Substitutions in a nanobody designed against a VapC family toxin

A lysine on a loop, set among largely hydrophobic helical residues, distinguished the binding site on the target, a type II toxin-antitoxin system VapC family toxin from a Nitrospirota bacterium. The binder was a 115-residue nanobody (VHH). All structures, and all judgments of how a change affected binding, were computed rather than measured.

Target sequence: MNVKKKILLDSYAILAFLNKEKKYQIVLNLLKEARLGKRLLIMNQINAGEVYYHVKKRNLTENFDKFWKTFLMLPIEFICNDFELVIEAAKLKSIHSISFADCFAAATAIKENVSIVTGDPDFKKLKKKVSVEWLGY

Starting nanobody: QVQLQESGGGLVQAGGSLRLSCAASGSIEIVLFDTWYRQAPGKQREWVATMLFGVLKDYASSVEGRFTLSRDNAKNTVYLQMNSLKPEDTAVYYCNLLADLEEYWGQGTQVTVSS

Residues were numbered sequentially along each chain, not by an antibody scheme. Each variant carried one substitution and was compared with the baseline, the best design up to that point.

1. L56D replaced a CDR2 leucine that rested against target N59 and F67. Applied to the starting nanobody, it yielded a much looser predicted binder. The variant could not be placed reliably on the target, so its contacts were unknown. A carboxylate, costly to strip of water, was probably a poor partner for the F67 ring. L56 was retained.

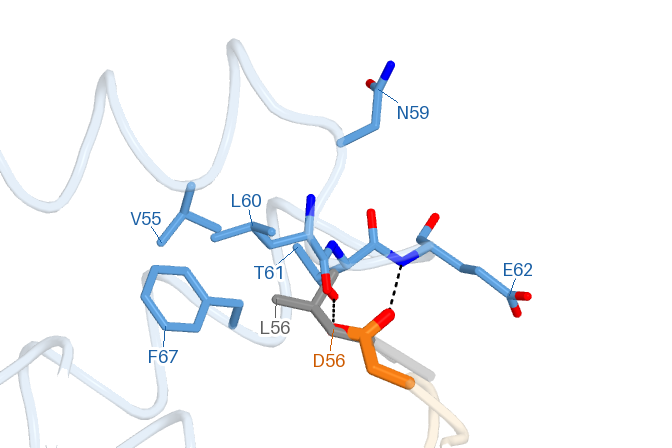
L56D near target N59, T61 and F67, with the old side chain in gray, the new one in orange and target residues in blue. Each close-up shows one of several predicted models, with close polar atoms joined by dashes; the text counts only contacts that most of the models share.

2. D100Q altered a CDR3 aspartate joined to target R35 by a backbone hydrogen bond. For this variant, computed binding was lower, and D100 stayed. No dependable binding geometry emerged. Although a backbone bond can in principle survive a change of side chain, the aspartate may have helped to shape the loop or to complement the arginine's positive charge.

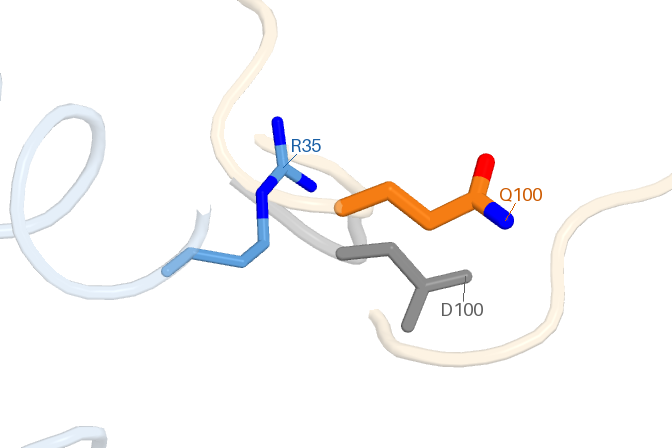
Binder substitution D100Q beside target R35.

3. L101E exchanged the CDR3 leucine that lay against target L31, K32, R35 and P75 for glutamate. The result was that modelled binding deteriorated sharply, and the baseline stood. The arrangement of the complex was uncertain. Nearby lysine and arginine might seem to invite an acid, but their long aliphatic stems, together with L31 and P75, plausibly presented a nonpolar surface here.

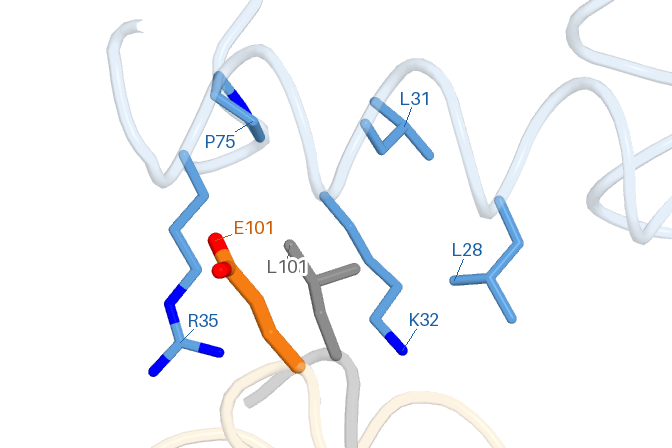
L101E, overlaid on the baseline pose, with target L28, L31, K32, R35 and P75.

4. L101I put an isomer in place of the same leucine, the neighbour of target L31, K32, R35 and P75. It yielded a binder expected to be looser and was not kept. Again the model gave no trustworthy placement. Since isoleucine is similarly hydrophobic but branches closer to the backbone, the position appeared to depend on shape as well as nonpolar character.

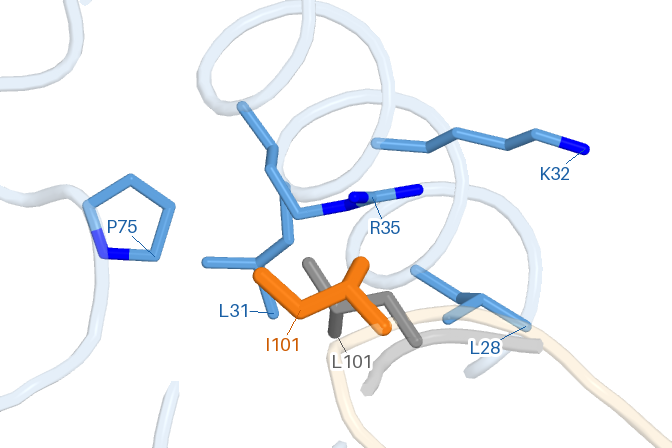
L101I among target L28, L31, K32, R35 and P75.

5. F33Y added a hydroxyl to the CDR1 ring that contacted target F17, L18, K20 and Y24. For F33Y, predicted binding was lower, so phenylalanine remained. The tyrosine hydrogen-bonded to the backbone of F17 and L18 and still touched both residues and K20, but it no longer met Y24, and binder L101 lost target P75. The new bonds apparently did not repay the lost packing and the cost of desolvating the hydroxyl.

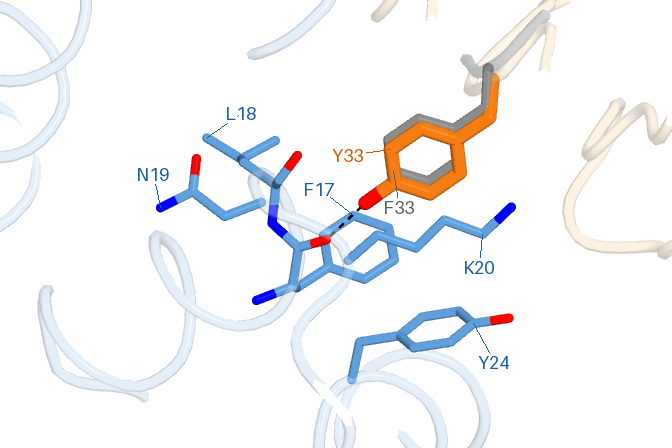
F33Y with target F17, L18, N19, K20 and Y24.

6. N96E changed a CDR3 asparagine that only grazed target K20. Here, computed binding improved, and the variant became the baseline. E96 formed a salt bridge with K20, while binder E103 gained contact with target L28. The longer, negatively charged side chain probably helped by reaching the lysine's amino group and offsetting its charge within the interface.

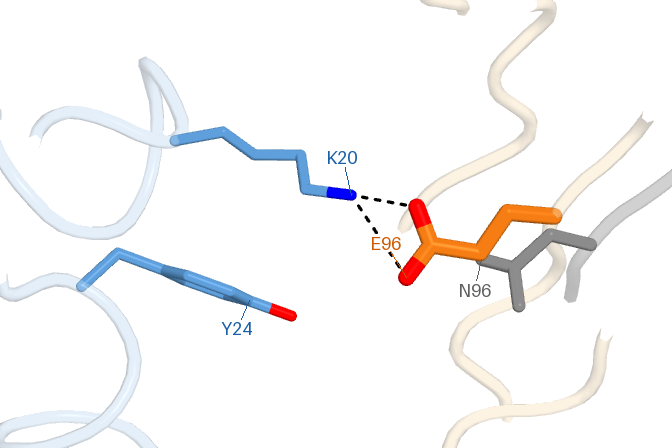
N96E beside target K20 and Y24.

7. L32I, made in the E96 background, replaced a CDR1 leucine in marginal contact with target L74. It yielded a tighter predicted binder and was carried forward. I32 packed against target F17. Moving the branch point toward the backbone seemed to put hydrophobic bulk where it could meet the aromatic ring, with no change in size.

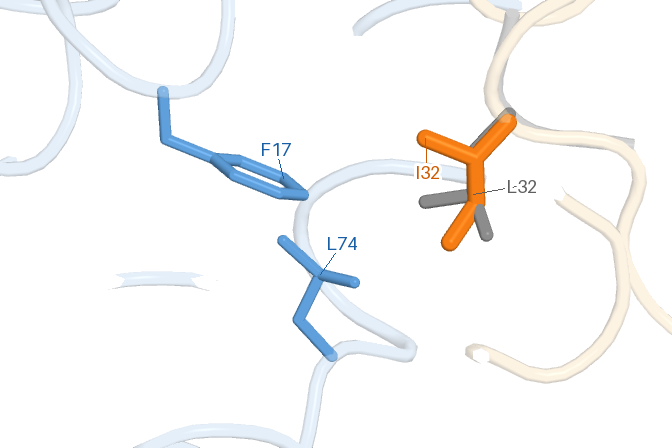
L32I with target F17 and L74.

8. F53Y modified the CDR2 phenylalanine seated among target L18, F67, T70 and F71. Modelled binding was lower for this variant, and F53 was kept. The tyrosine preserved the contacts with F67, T70 and F71 but lost L18. A salt bridge appeared elsewhere, between binder E102 and target R35, without rescuing the result. The mostly nonpolar patch probably accommodated a hydroxyl poorly.

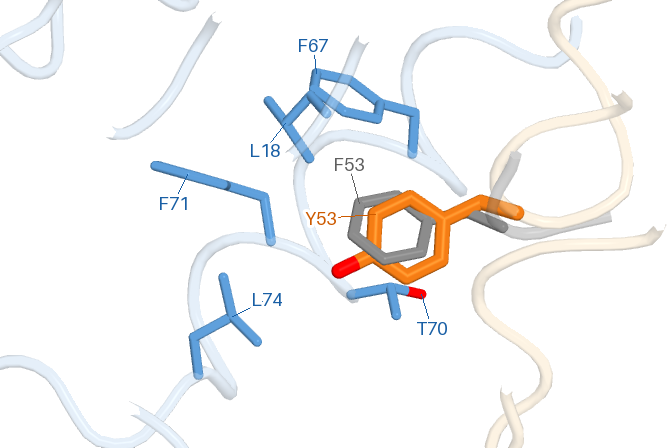
F53Y among target L18, F67, T70, F71 and L74.

9. I32T substituted threonine for the CDR1 isoleucine lying against target F17. In the prediction, binding deteriorated greatly, and I32 remained. Threonine still touched F17, so the contacts alone did not explain the loss. It branches like isoleucine but is smaller and polar, which suggested that branching was useful only with enough hydrophobic surface.

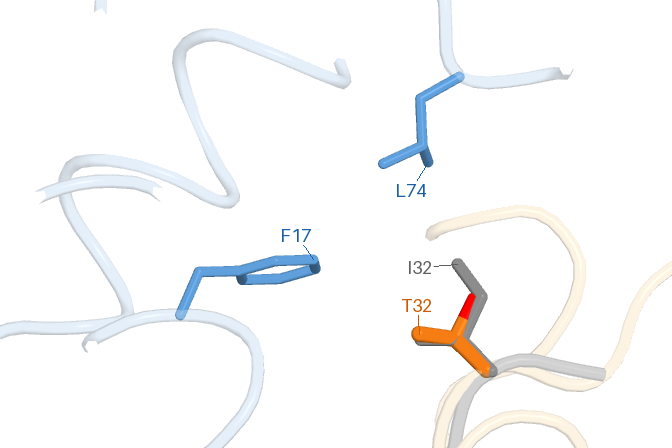
I32T with target F17 and L74.

10. D100P introduced proline at the CDR3 position that shared a backbone hydrogen bond with target R35. The substitution yielded a binder computed to be far looser and was discarded. No reliable pose was obtained. Proline removes the negative charge and the amide hydrogen and restricts backbone angles, so it may have disturbed both the loop's shape and its attraction to R35.

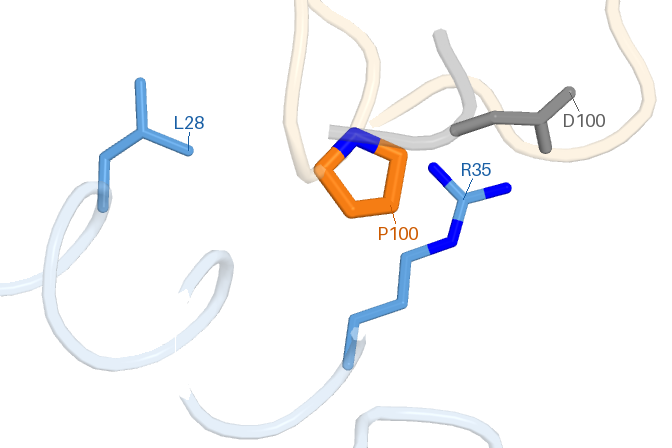
D100P, overlaid on the baseline pose, with target L28 and R35.

11. L98I replaced a CDR3 leucine that, in the current baseline, touched target F17 and L28. For L98I, predicted binding was higher, and it joined E96 and I32 in the baseline. I98 kept L28 and contacted target Y24 in place of F17. Binder E103 meanwhile gave up a hydrogen bond to Y24 and its contact with L28. A better nonpolar fit against these helical residues may have outweighed those losses.

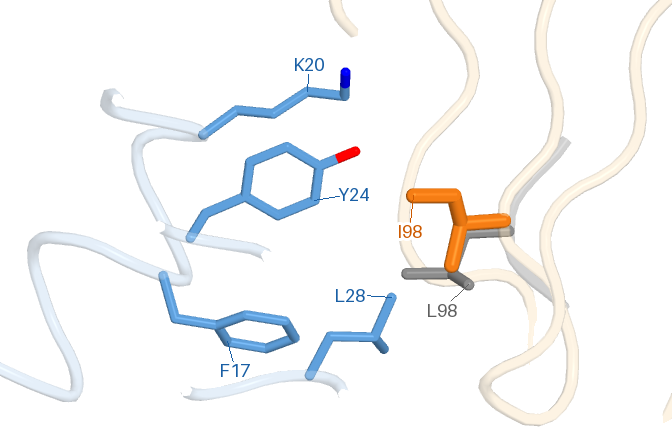
L98I with target F17, K20, Y24 and L28.

12. F33I removed the CDR1 aromatic ring that spanned target F17, L18, K20 and Y24. The outcome was a steep deterioration in modelled binding, leaving the baseline unchanged. Isoleucine reached only L18 and K20. Binder I98 also lost Y24, although binder E103 regained its hydrogen bond to that residue. The shorter, branched side chain seemed unable to fill the space between the target's aromatic rings.

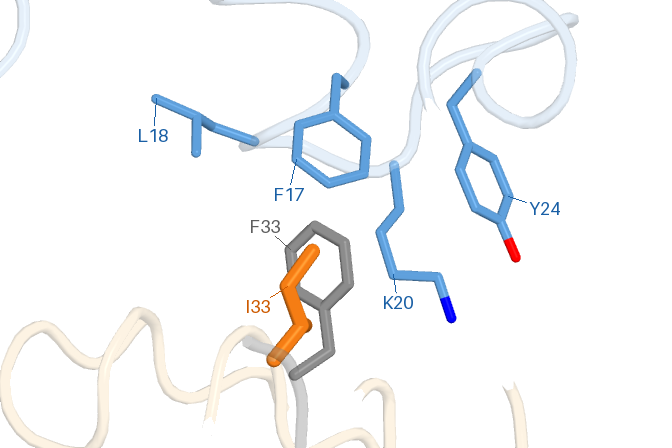
F33I with target F17, L18, K20 and Y24.

13. F53N placed an asparagine where the CDR2 phenylalanine met target L18, F67, T70 and F71. It yielded a much looser binder in the calculation and was not adopted. The nanobody's position on the target was left in doubt. A small polar amide presumably could not replace a broad nonpolar ring in this hydrophobic cluster.

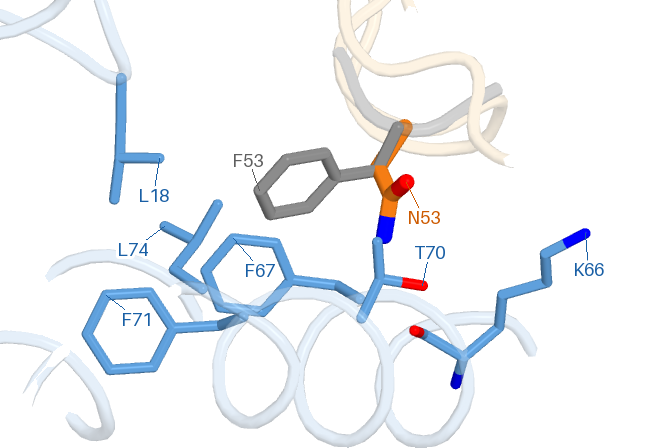
F53N, overlaid on the baseline pose, with target L18, F67, T70 and F71.

14. F33M put a flexible thioether in place of the ring contacting target F17, L18, K20 and Y24. For F33M, expected binding was much lower, and F33 stayed. Methionine retained F17, L18 and K20 but missed Y24. Binder E96 and E103 gained hydrogen bonds to Y24, whereas binder Y37 lost its bond to K20, and binder L52 and I98 lost their packing against target F67 and Y24, respectively. Every replacement of F33 had lost its own contact with Y24, suggesting that the unsubstituted ring fitted this space particularly well.

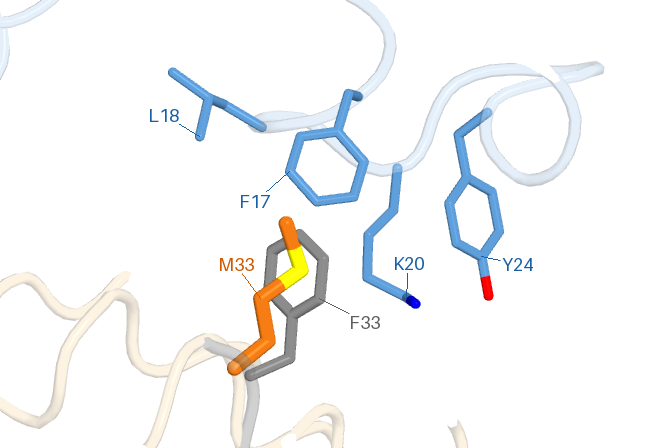
F33M with target F17, L18, K20 and Y24.

15. I32L restored the original leucine at the CDR1 position that packed against target F17, now with I98 present. Computed binding deteriorated, and isoleucine was retained. Leucine made only glancing contact with target F17, L28 and L74. This agreed with variant 7 and supported the inference that closer nonpolar packing on F17 gave isoleucine its advantage.

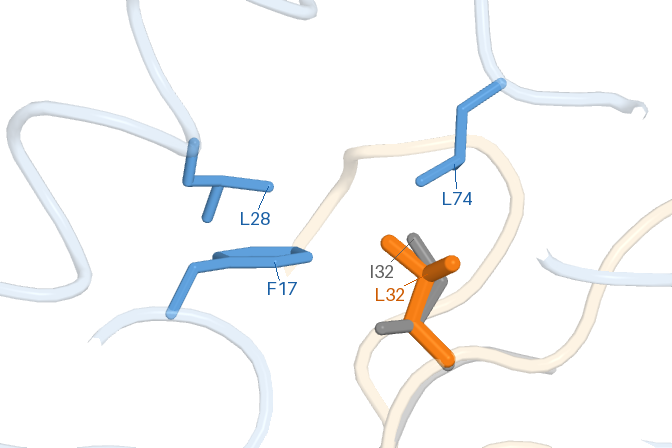
I32L with target F17, L28 and L74.

The best design was variant 11, which combined L32I, N96E and L98I. Its predicted binding was far better than that of the starting nanobody, and its interface was modelled with confidence.

Final nanobody: QVQLQESGGGLVQAGGSLRLSCAASGSIEIVIFDTWYRQAPGKQREWVATMLFGVLKDYASSVEGRFTLSRDNAKNTVYLQMNSLKPEDTAVYYCELIADLEEYWGQGTQVTVSS

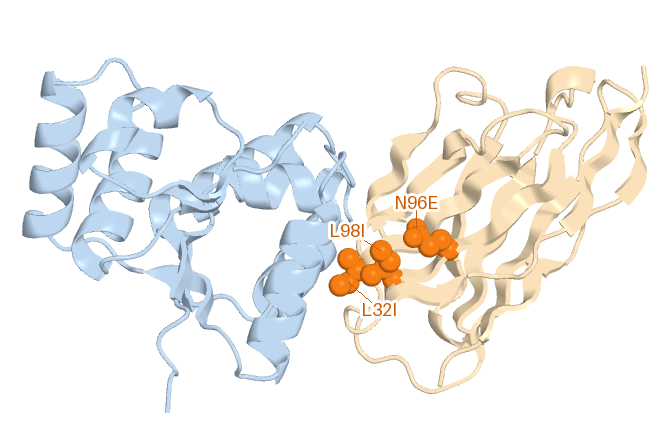
The whole final complex, with the target in pale blue, the binder in pale orange and the side chains that differed from the start as orange spheres.

Overall, the predictions favored closely fitted hydrophobic side chains, supported by acids at particular positions. In CDR1, they favored isoleucine at 32 against target F17 and phenylalanine at 33 across F17, L18, K20 and Y24. In CDR2, they favored phenylalanine at 53 and leucine at 56 on the surface around target F67. In CDR3, they favored glutamate at 96 paired with target K20, isoleucine at 98 against Y24 and L28, aspartate at 100 beside R35, and leucine at 101 against L28, L31, K32 and R35. Binder I30, Y37, L52, V55 and E102 also contacted the target in the final model, the last through a salt bridge with K32, but were never varied.

The predictions disfavored acids at binder positions 56 and 101, threonine at 32, added hydroxyls or loss of the ring at 33 and 53, and glutamine or proline at 100. They also did not treat leucine and isoleucine as interchangeable: isoleucine was preferred at 32 and 98, and leucine at 101.